# Substitutions in a minibinder against a bacterial protein

The target is a bacterial nucleoside 2-deoxyribosyltransferase domain-containing protein.

Target sequence: MRSVFLAGSIEMGVATDWQTQITNELGEDVAILNPRRDEWDASWRQSIDEPRFREQVEWELDNLDRADVIAMWFVPETKSPITLLELGLHARGGRLIVGCPDGYWRKGNIEVVCARHAIPLVGDWATFVAAVRARLT

Starting binder: GSDSDTAIAFIILAVAAAWENFSEEDKIKAFALIYRLFEEEDGDDDEEIEEAIEALLDLLAENDEDFDSEFAAVMRRMFGGS

Co-folded model of the target and the binder:
Amino acid sequence: MRSVFLAGSIEMGVATDWQTQITNELGEDVAILNPRRDEWDASWRQSIDEPRFREQVEWELDNLDRADVIAMWFVPETKSPITLLELGLHARGGRLIVGCPDGYWRKGNIEVVCARHAIPLVGDWATFVAAVRARLT
Amino acid sequence: GSDSDTAIAFIILAVAAAWENFSEEDKIKAFALIYRLFEEEDGDDDEEIEEAIEALLDLLAENDEDFDSEFAAVMRRMFGGS
Repeated sequence: MRSVFLAGSIEMGVATDWQTQITNELGEDVAILNPRRDEWDASWRQSIDEPRFREQVEWELDNLDRADVIAMWFVPETKSPITLLELGLHARGGRLIVGCPDGYWRKGNIEVVCARHAIPLVGDWATFVAAVRARLT
Repeated sequence: GSDSDTAIAFIILAVAAAWENFSEEDKIKAFALIYRLFEEEDGDDDEEIEEAIEALLDLLAENDEDFDSEFAAVMRRMFGGS
């Protein structure tokens, strides 16, 4: 069973819950690694000294390394700085599929990075889901 | 502003480029600092942003032999002015 990490905009209250949406569209034969977890609590100190924050970050780093596919969606209304970091971290691994609609504040950077590393980059949701599904089958 | 947002994006990408040189502790510190750069609370925390930028530049200098000291100086002037 192939796995997919749902990398991308999480920013609660701003970002659409695209992670749930793609999970519903991908079906049951896929292991979903969703960092948008119910256990996440925005009131935690975002510091290495906070064990719950540390555990979440370690979980994300470990599962980004393990996943067969990294499906990365940029919600245009967000800044998504962690998503930008993750794009840079995994640009060379051949596992990224990136969706970045018009309007994302750093879309130009996304385009350059994806072109440089031959990362599939698409601008609309339907094409993004189709590309992710194709890589998982 | 857009100039500081652009500089922050470059710093994030520089961290990504040097990532494999970072210890596990420094990786988690970098995540925490990057989260703080975009933690909005009514704009009264310019000093916190400056501190986070300085800390990220220090992590880069510690973990990347080729880290451009001239770039770091420009970033520090951009965020350290008052």

All structures and binding outcomes here are predictions from modelled complexes, not measurements.

## Alanine 16 to glycine, glutamate 25 to methionine

Problem: In the starting binder, our baseline, Ala16 rests against target Gly88, while Glu25 touches target Ile48 and salt-bridges target Arg54. Are these substitutions a good idea?

Solution: A bad idea; predicted binding drops. No reliable pose emerges. Glycine may loosen the first helix, and methionine cannot form the salt bridge.

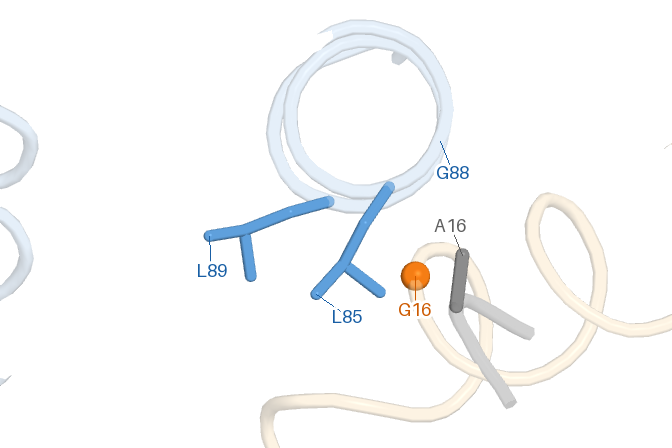
Alanine 16 to glycine near target Leu85, Gly88 and Leu89, with the old side chain grey, the new orange and target residues blue. In every panel, a dashed line is a polar contact in that particular model; the text goes by what most predictions agree on, which may be fewer bonds.

## Isoleucine 12 to leucine, tyrosine 35 to lysine

Problem: Ile12 contacts target Pro81, Leu84 and Leu85; Tyr35 contacts target Gln46, Phe53 and Ile82. What happens to the complex's strength?

Solution: It is predicted to weaken. The binder's placement becomes uncertain, so contacts cannot explain the loss.

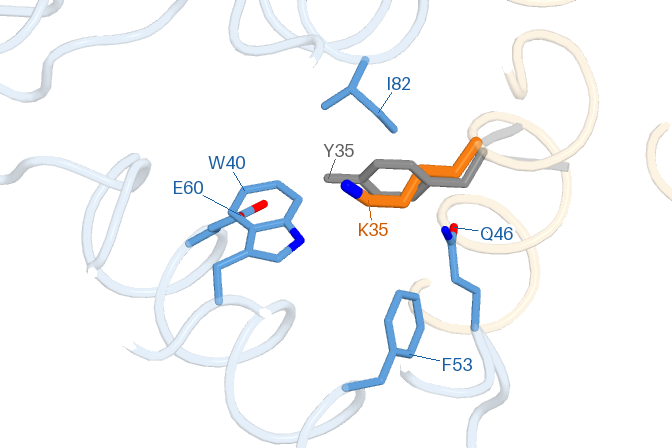
Tyrosine 35 to lysine near target Phe53, Glu60 and Ile82.

## Isoleucine 34 to threonine

Problem: Ile34 lies against target Pro81, Ile82 and Leu85. Would threonine here give a worse binder or a better one?

Solution: Worse, the model predicts, with no dependable pose. A hydroxyl probably suits this hydrophobic patch poorly.

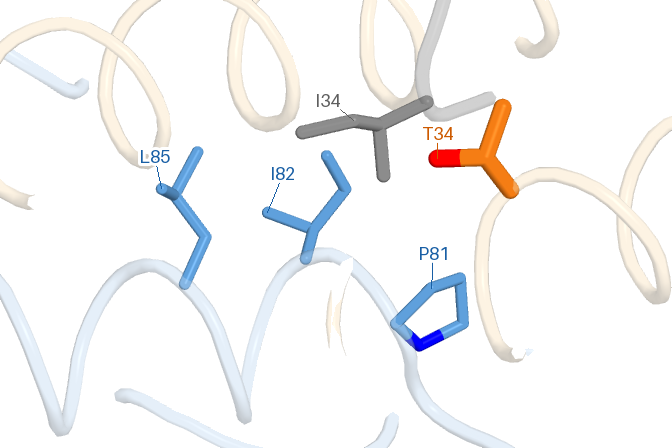
Isoleucine 34 to threonine, laid onto the earlier pose, near target Pro81, Ile82 and Leu85.

## Phenylalanine 31 to arginine

Problem: Phe31 nestles among target Val57, Leu61, Ile82 and Leu85. Does arginine favour binding?

Solution: It disfavours predicted binding. No convincing arrangement appears, plausibly because a charge replaces a ring among nonpolar neighbours.

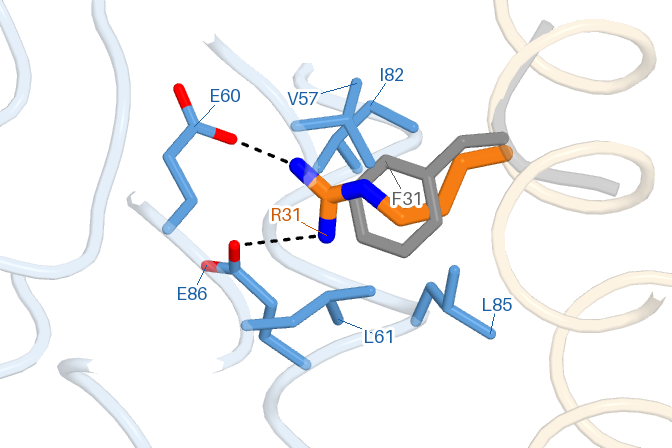
Phenylalanine 31 to arginine near target Val57, Leu61, Ile82 and Leu85.

## Threonine 6 to aspartate, leucine 13 to methionine

Problem: Thr6 hydrogen-bonds to target Arg106; Leu13 grazes target Leu84 and Asn109. Gain, loss or wash?

Solution: A predicted gain, and the new baseline. Asp6 salt-bridges Arg106, while Met13 only brushes target Leu84, Gly88 and Val113. The charge pair seems the likelier cause, though neither substitution is tested alone.

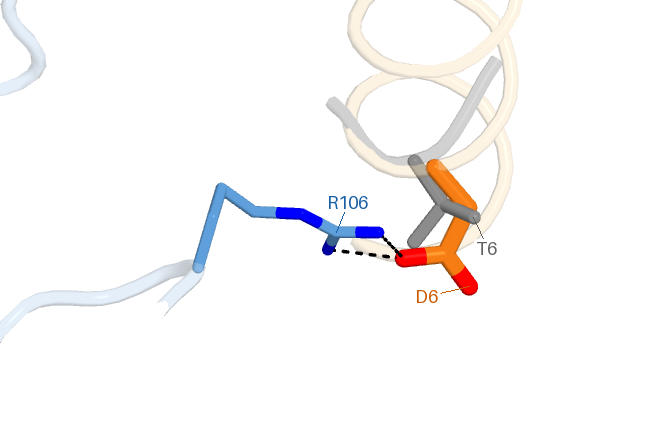
Threonine 6 to aspartate beside target Arg106.

## Aspartate 6 to asparagine, isoleucine 12 to arginine

Problem: Asp6 pairs with target Arg106; Ile12 covers target Pro81, Leu84 and Leu85. Good idea or bad?

Solution: Bad; predicted binding drops sharply, leaving no trustworthy pose. Asparagine gives up the charge pair, and arginine likely disrupts hydrophobic packing.

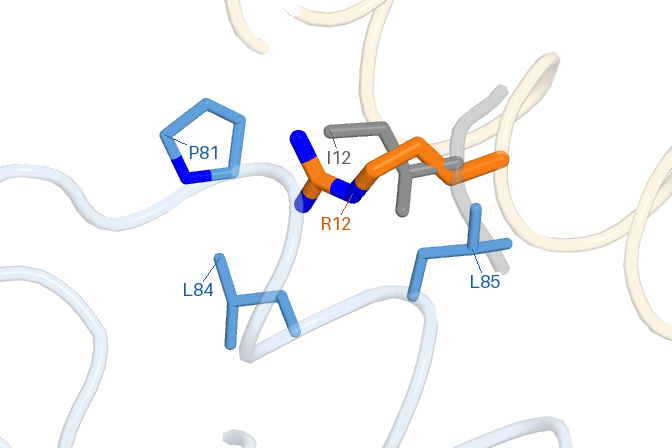
Isoleucine 12 to arginine near target Pro81, Leu84 and Leu85.

## Aspartate 5 to tryptophan, aspartate 6 to phenylalanine

Problem: Asp5 touches target Trp105, and Asp6 salt-bridges target Arg106. What do two aromatics do to the complex?

Solution: They weaken it in the model. Trp5 meets target Lys79 and Trp105, but Phe6 only skims Trp105 and Arg106. Rings apparently cannot replace acids along this positively charged edge.

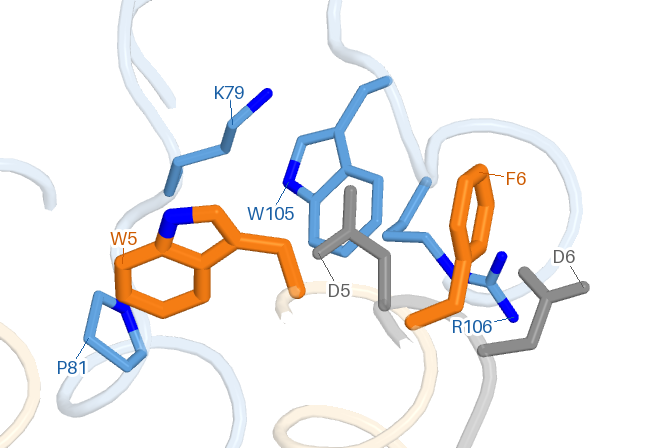
Aspartate 5 to tryptophan and aspartate 6 to phenylalanine near target Lys79, Trp105 and Arg106.

## Phenylalanine 38 to aspartate

Problem: Phe38 leans on target Lys79, Pro81 and Trp105. With aspartate in its place, would the binder hold the target more loosely or more tightly?

Solution: More tightly, by prediction, and this becomes the baseline. Asp38 contacts target Pro81 and Ile82 and hydrogen-bonds to the Ile82 backbone, despite the like charge of target Glu11 nearby. Binder Tyr35 also gains a hydrogen bond to target Glu60. Aspartate may satisfy an exposed backbone amide, which phenylalanine cannot.

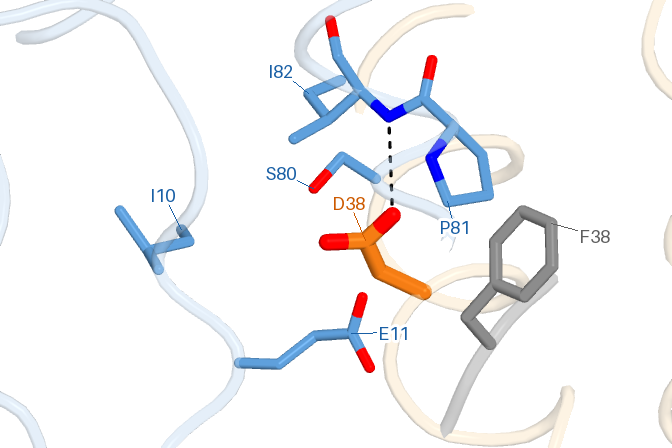
Phenylalanine 38 to aspartate, with the old binder laid onto the new pose, near target Glu11, Pro81 and Ile82.

## Phenylalanine 31 to tyrosine

Problem: Phe31 now contacts target Val57, Glu60, Leu61, Ile82 and Leu85. Does adding a hydroxyl favour or disfavour binding?

Solution: Neither, in the prediction. Tyr31 hydrogen-bonds to target Glu86, but binder Asp38 loses its backbone bond, perhaps offsetting this. Phe31 stays.

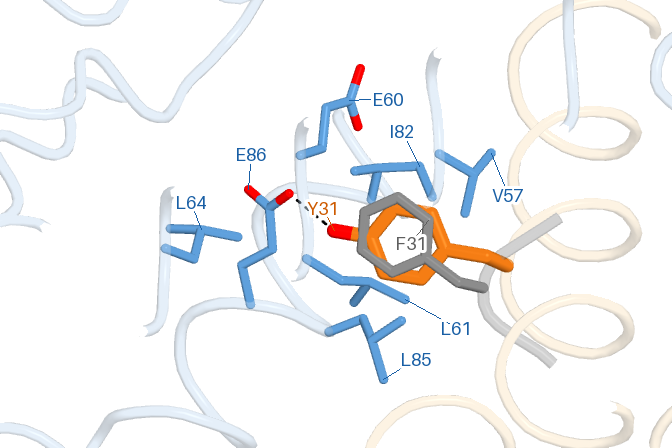
Phenylalanine 31 to tyrosine near target Leu61, Leu85 and Glu86.

## Phenylalanine 31 to tyrosine, tyrosine 35 to phenylalanine

Problem: Phe31 fills its pocket; Tyr35 touches target Ile10, Trp40, Phe53 and Ile82 and hydrogen-bonds to target Glu60. Is swapping them a gain, loss or wash?

Solution: A predicted wash, not carried forward. Phe35 keeps much of the packing and Tyr31 takes over the Glu60 bond, so the changes may cancel.

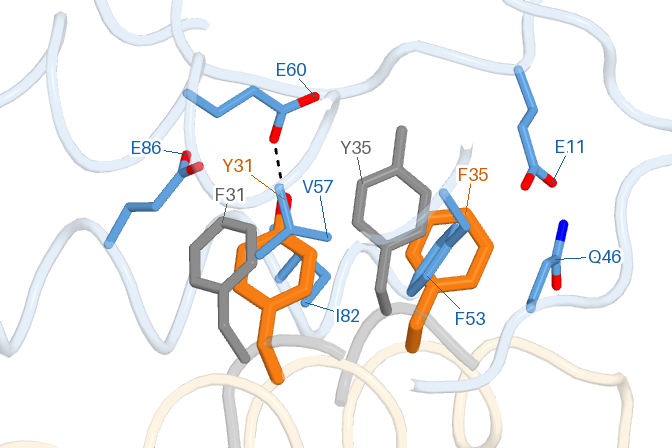
Phenylalanine 31 to tyrosine and tyrosine 35 to phenylalanine near target Phe53, Glu60 and Ile82.

## Glutamate 39 to methionine

Problem: Glu39 touches target Gln46. Is methionine a good idea?

Solution: Neither good nor bad; predicted binding holds steady. Met39 meets target Trp40 instead, seemingly an even trade. Glu39 stays.

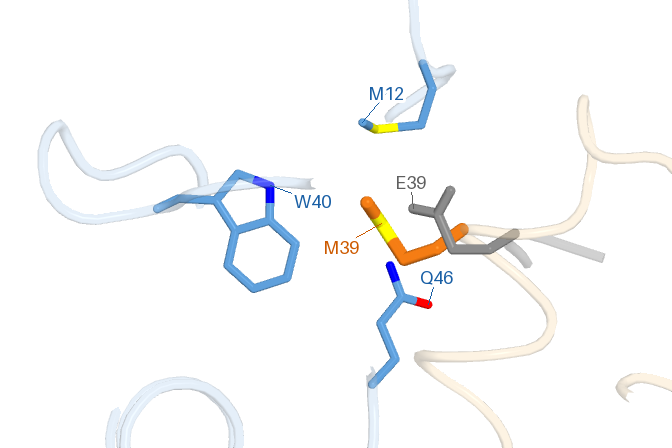
Glutamate 39 to methionine near target Trp40 and Gln46.

## Isoleucine 34 to valine, tyrosine 35 to lysine

Problem: Ile34 sits on target Pro81, Ile82 and Leu85; Tyr35 hydrogen-bonds to target Glu60. How does the complex respond?

Solution: It strengthens in the model, giving a new baseline. Val34 keeps all three contacts. Lys35 salt-bridges Glu60 and runs along target Phe53, Val57 and Ile82. That bridge may help, but Lys35 fared worse alongside Leu12 in the starting binder, so context seems to matter.

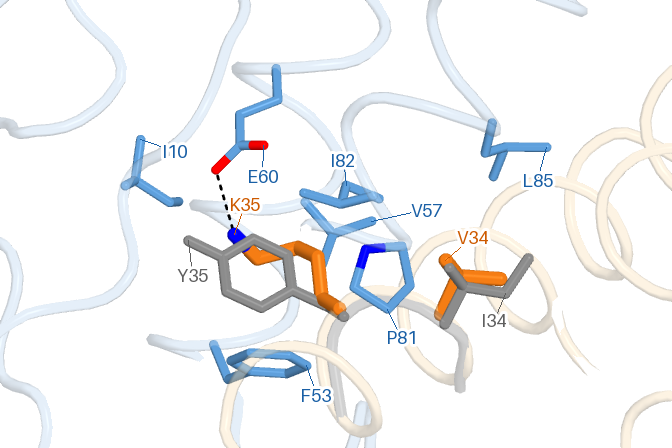
Isoleucine 34 to valine and tyrosine 35 to lysine near target Glu60, Pro81 and Ile82.

## Alanine 16 to leucine, isoleucine 28 to aspartate

Problem: Ala16 faces target Gly88; Ile28 lies along target Arg54 and Glu58. Would these substitutions leave the binder worse or better at holding its target?

Solution: Far worse, as modelled. Leu16 adds contacts with target Leu85 and Leu89. Asp28 salt-bridges Arg54 but approaches the negative Glu58, and binder Glu25 loses its own Arg54 bridge. Repulsion, crowding or both could be responsible.

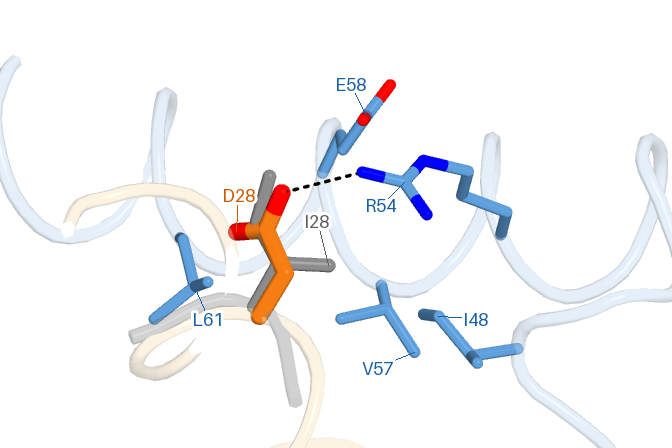
Isoleucine 28 to aspartate near target Arg54 and Glu58.

## Phenylalanine 31 to tyrosine, aspartate 42 to glutamate

Problem: Phe31's pocket now includes target Leu64 and Glu86; Asp42, in a loop, has no lasting target contact. Does this variant favour binding?

Solution: It has no clear predicted effect and is set aside. Tyr31 hydrogen-bonds to target Glu60 and Glu86. Glu42 bonds to the target's Met12 backbone but nears target Glu11, whose charge may offset any benefit.

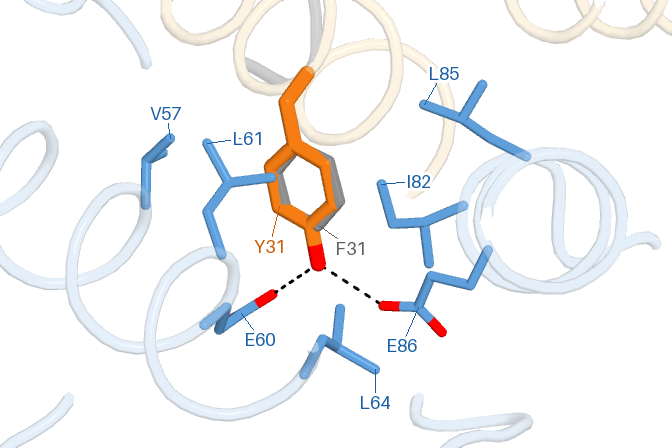
Phenylalanine 31 to tyrosine near target Glu60 and Glu86.

## Tryptophan 19 to glutamine, arginine 36 to tyrosine

Problem: Trp19 covers target Leu61 and Leu89; Arg36 touches target Gln46. Gain, loss or wash?

Solution: A large predicted loss. Tyr36 still touches Gln46. Gln19 hydrogen-bonds to the target's Leu85 backbone but leaves Leu61, and binder Asp38 loses its backbone bond. Removing the big ring is the likelier cause.

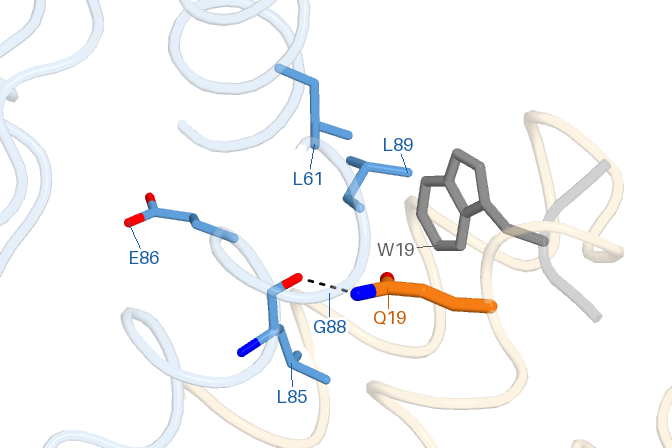
Tryptophan 19 to glutamine near target Leu61, Leu85 and Leu89.

## Lysine 29 to tryptophan, phenylalanine 31 to arginine

Problem: Lys29 rests on target Ile48; Phe31 occupies its largely hydrophobic pocket. Good idea or bad?

Solution: Bad; predicted affinity falls. The binder shifts, and Trp29 hardly reaches Ile48. Arg31 salt-bridges target Glu60 while binder Lys35 loses that partner. Arg31 also abandons the pocket's leucines, again suggesting a poor fit.

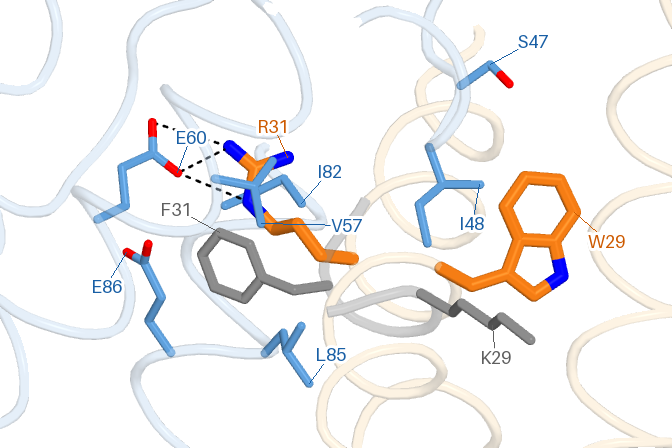
Lysine 29 to tryptophan and phenylalanine 31 to arginine near target Ile48, Glu60 and Leu85.

## Glutamate 39 to alanine

Problem: Glu39 now only grazes target Trp40 and Gln46. What does alanine do to the complex?

Solution: Nothing notable is predicted, and Glu39 stays. Ala39 just brushes Gln46; this position appears to contribute little.

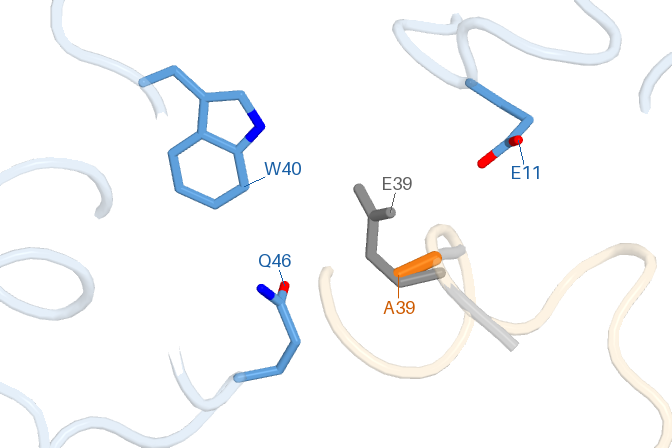
Glutamate 39 to alanine near target Trp40 and Gln46.

## Phenylalanine 31 to tyrosine, with Lys35 present

Problem: Phe31 contacts target Glu60 and Glu86 as well as the nonpolar pocket wall. Would tyrosine alone be better or worse here?

Solution: Neither, by prediction, so Phe31 stays. Tyr31 hydrogen-bonds to both glutamates but loses target Leu85. The bonds may merely repay the cost of burying a hydroxyl.

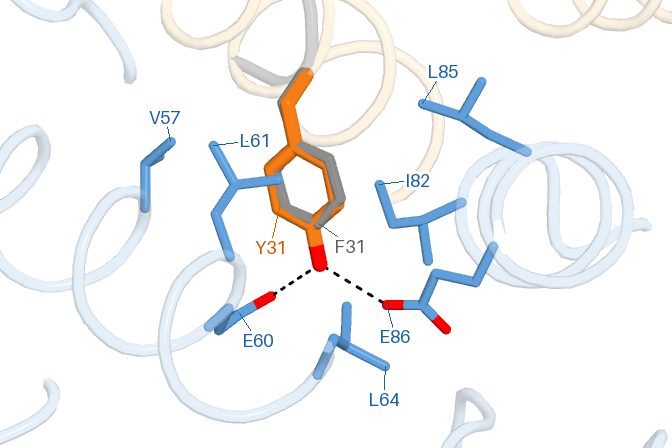
Phenylalanine 31 to tyrosine near target Glu60, Leu85 and Glu86.

## Aspartate 6 to asparagine, lysine 35 to histidine

Problem: Asp6 and Lys35 salt-bridge target Arg106 and Glu60, respectively. Do these substitutions favour or disfavour binding?

Solution: Neither, in the model, and the baseline stands. Both bridges become hydrogen bonds, and His35 touches target Ile10, Phe53 and Ile82. Polar partners apparently suffice, which points to Arg12 as the main problem in the earlier Asn6 variant.

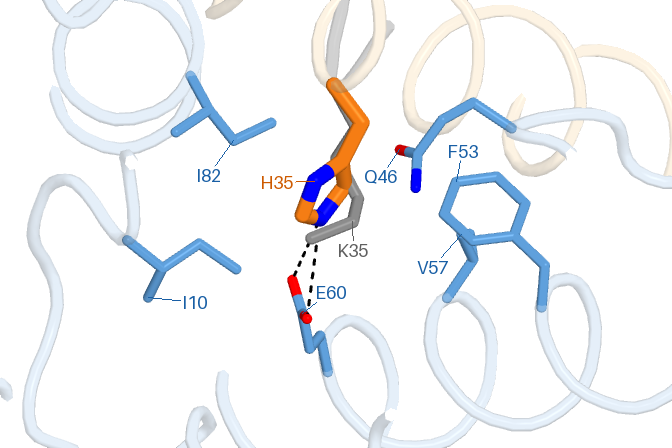
Lysine 35 to histidine near target Ile10, Phe53, Glu60 and Ile82.

## What this target wants from a binder

The best design carries Asp6, Met13, Val34, Lys35 and Asp38. Its predicted binding is far better than the start's, with a confidently modelled interface.

Final binder: GSDSDDAIAFIIMAVAAAWENFSEEDKIKAFALVKRLDEEEDGDDDEEIEEAIEALLDLLAENDEDFDSEFAAVMRRMFGGS

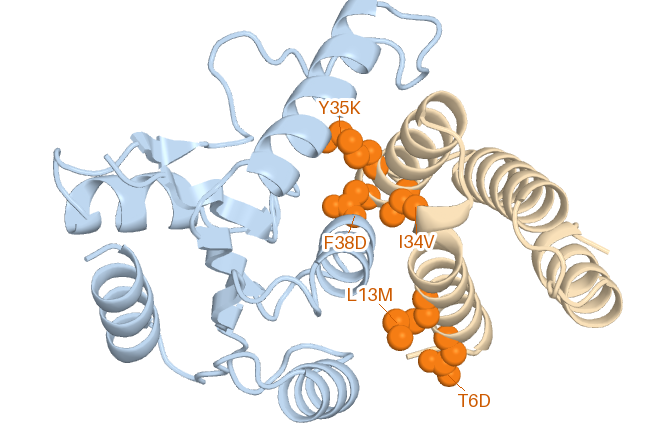
The final complex, target pale blue and binder pale orange, with side chains that differ from the start as orange spheres.

The predictions favour a hydrophobic core over the target's Leu61, Pro81, Ile82, Leu85 and Leu89: binder Ile12, Trp19, phenylalanine or tyrosine at 31, and valine or isoleucine at 34. Binder Ala16 and Ile28 seem worth keeping, though each was changed only alongside another residue.

Around that core, they favour polar partners: aspartate or possibly asparagine at binder position 6 for target Arg106, lysine or possibly histidine at 35 for target Glu60, and aspartate at 38 for the target's Ile82 backbone. The best design also retains salt bridges from Asp5 and Glu25 to target Lys79 and Arg54. Binder position 39 is tolerant.

They disfavour arginine at binder position 31, threonine at 34 and, on evidence from paired substitutions, arginine at 12, glutamine at 19, an acid at 28 and aromatics at 5 and 6. A new hydrogen bond or salt bridge is not expected to help if it costs core packing.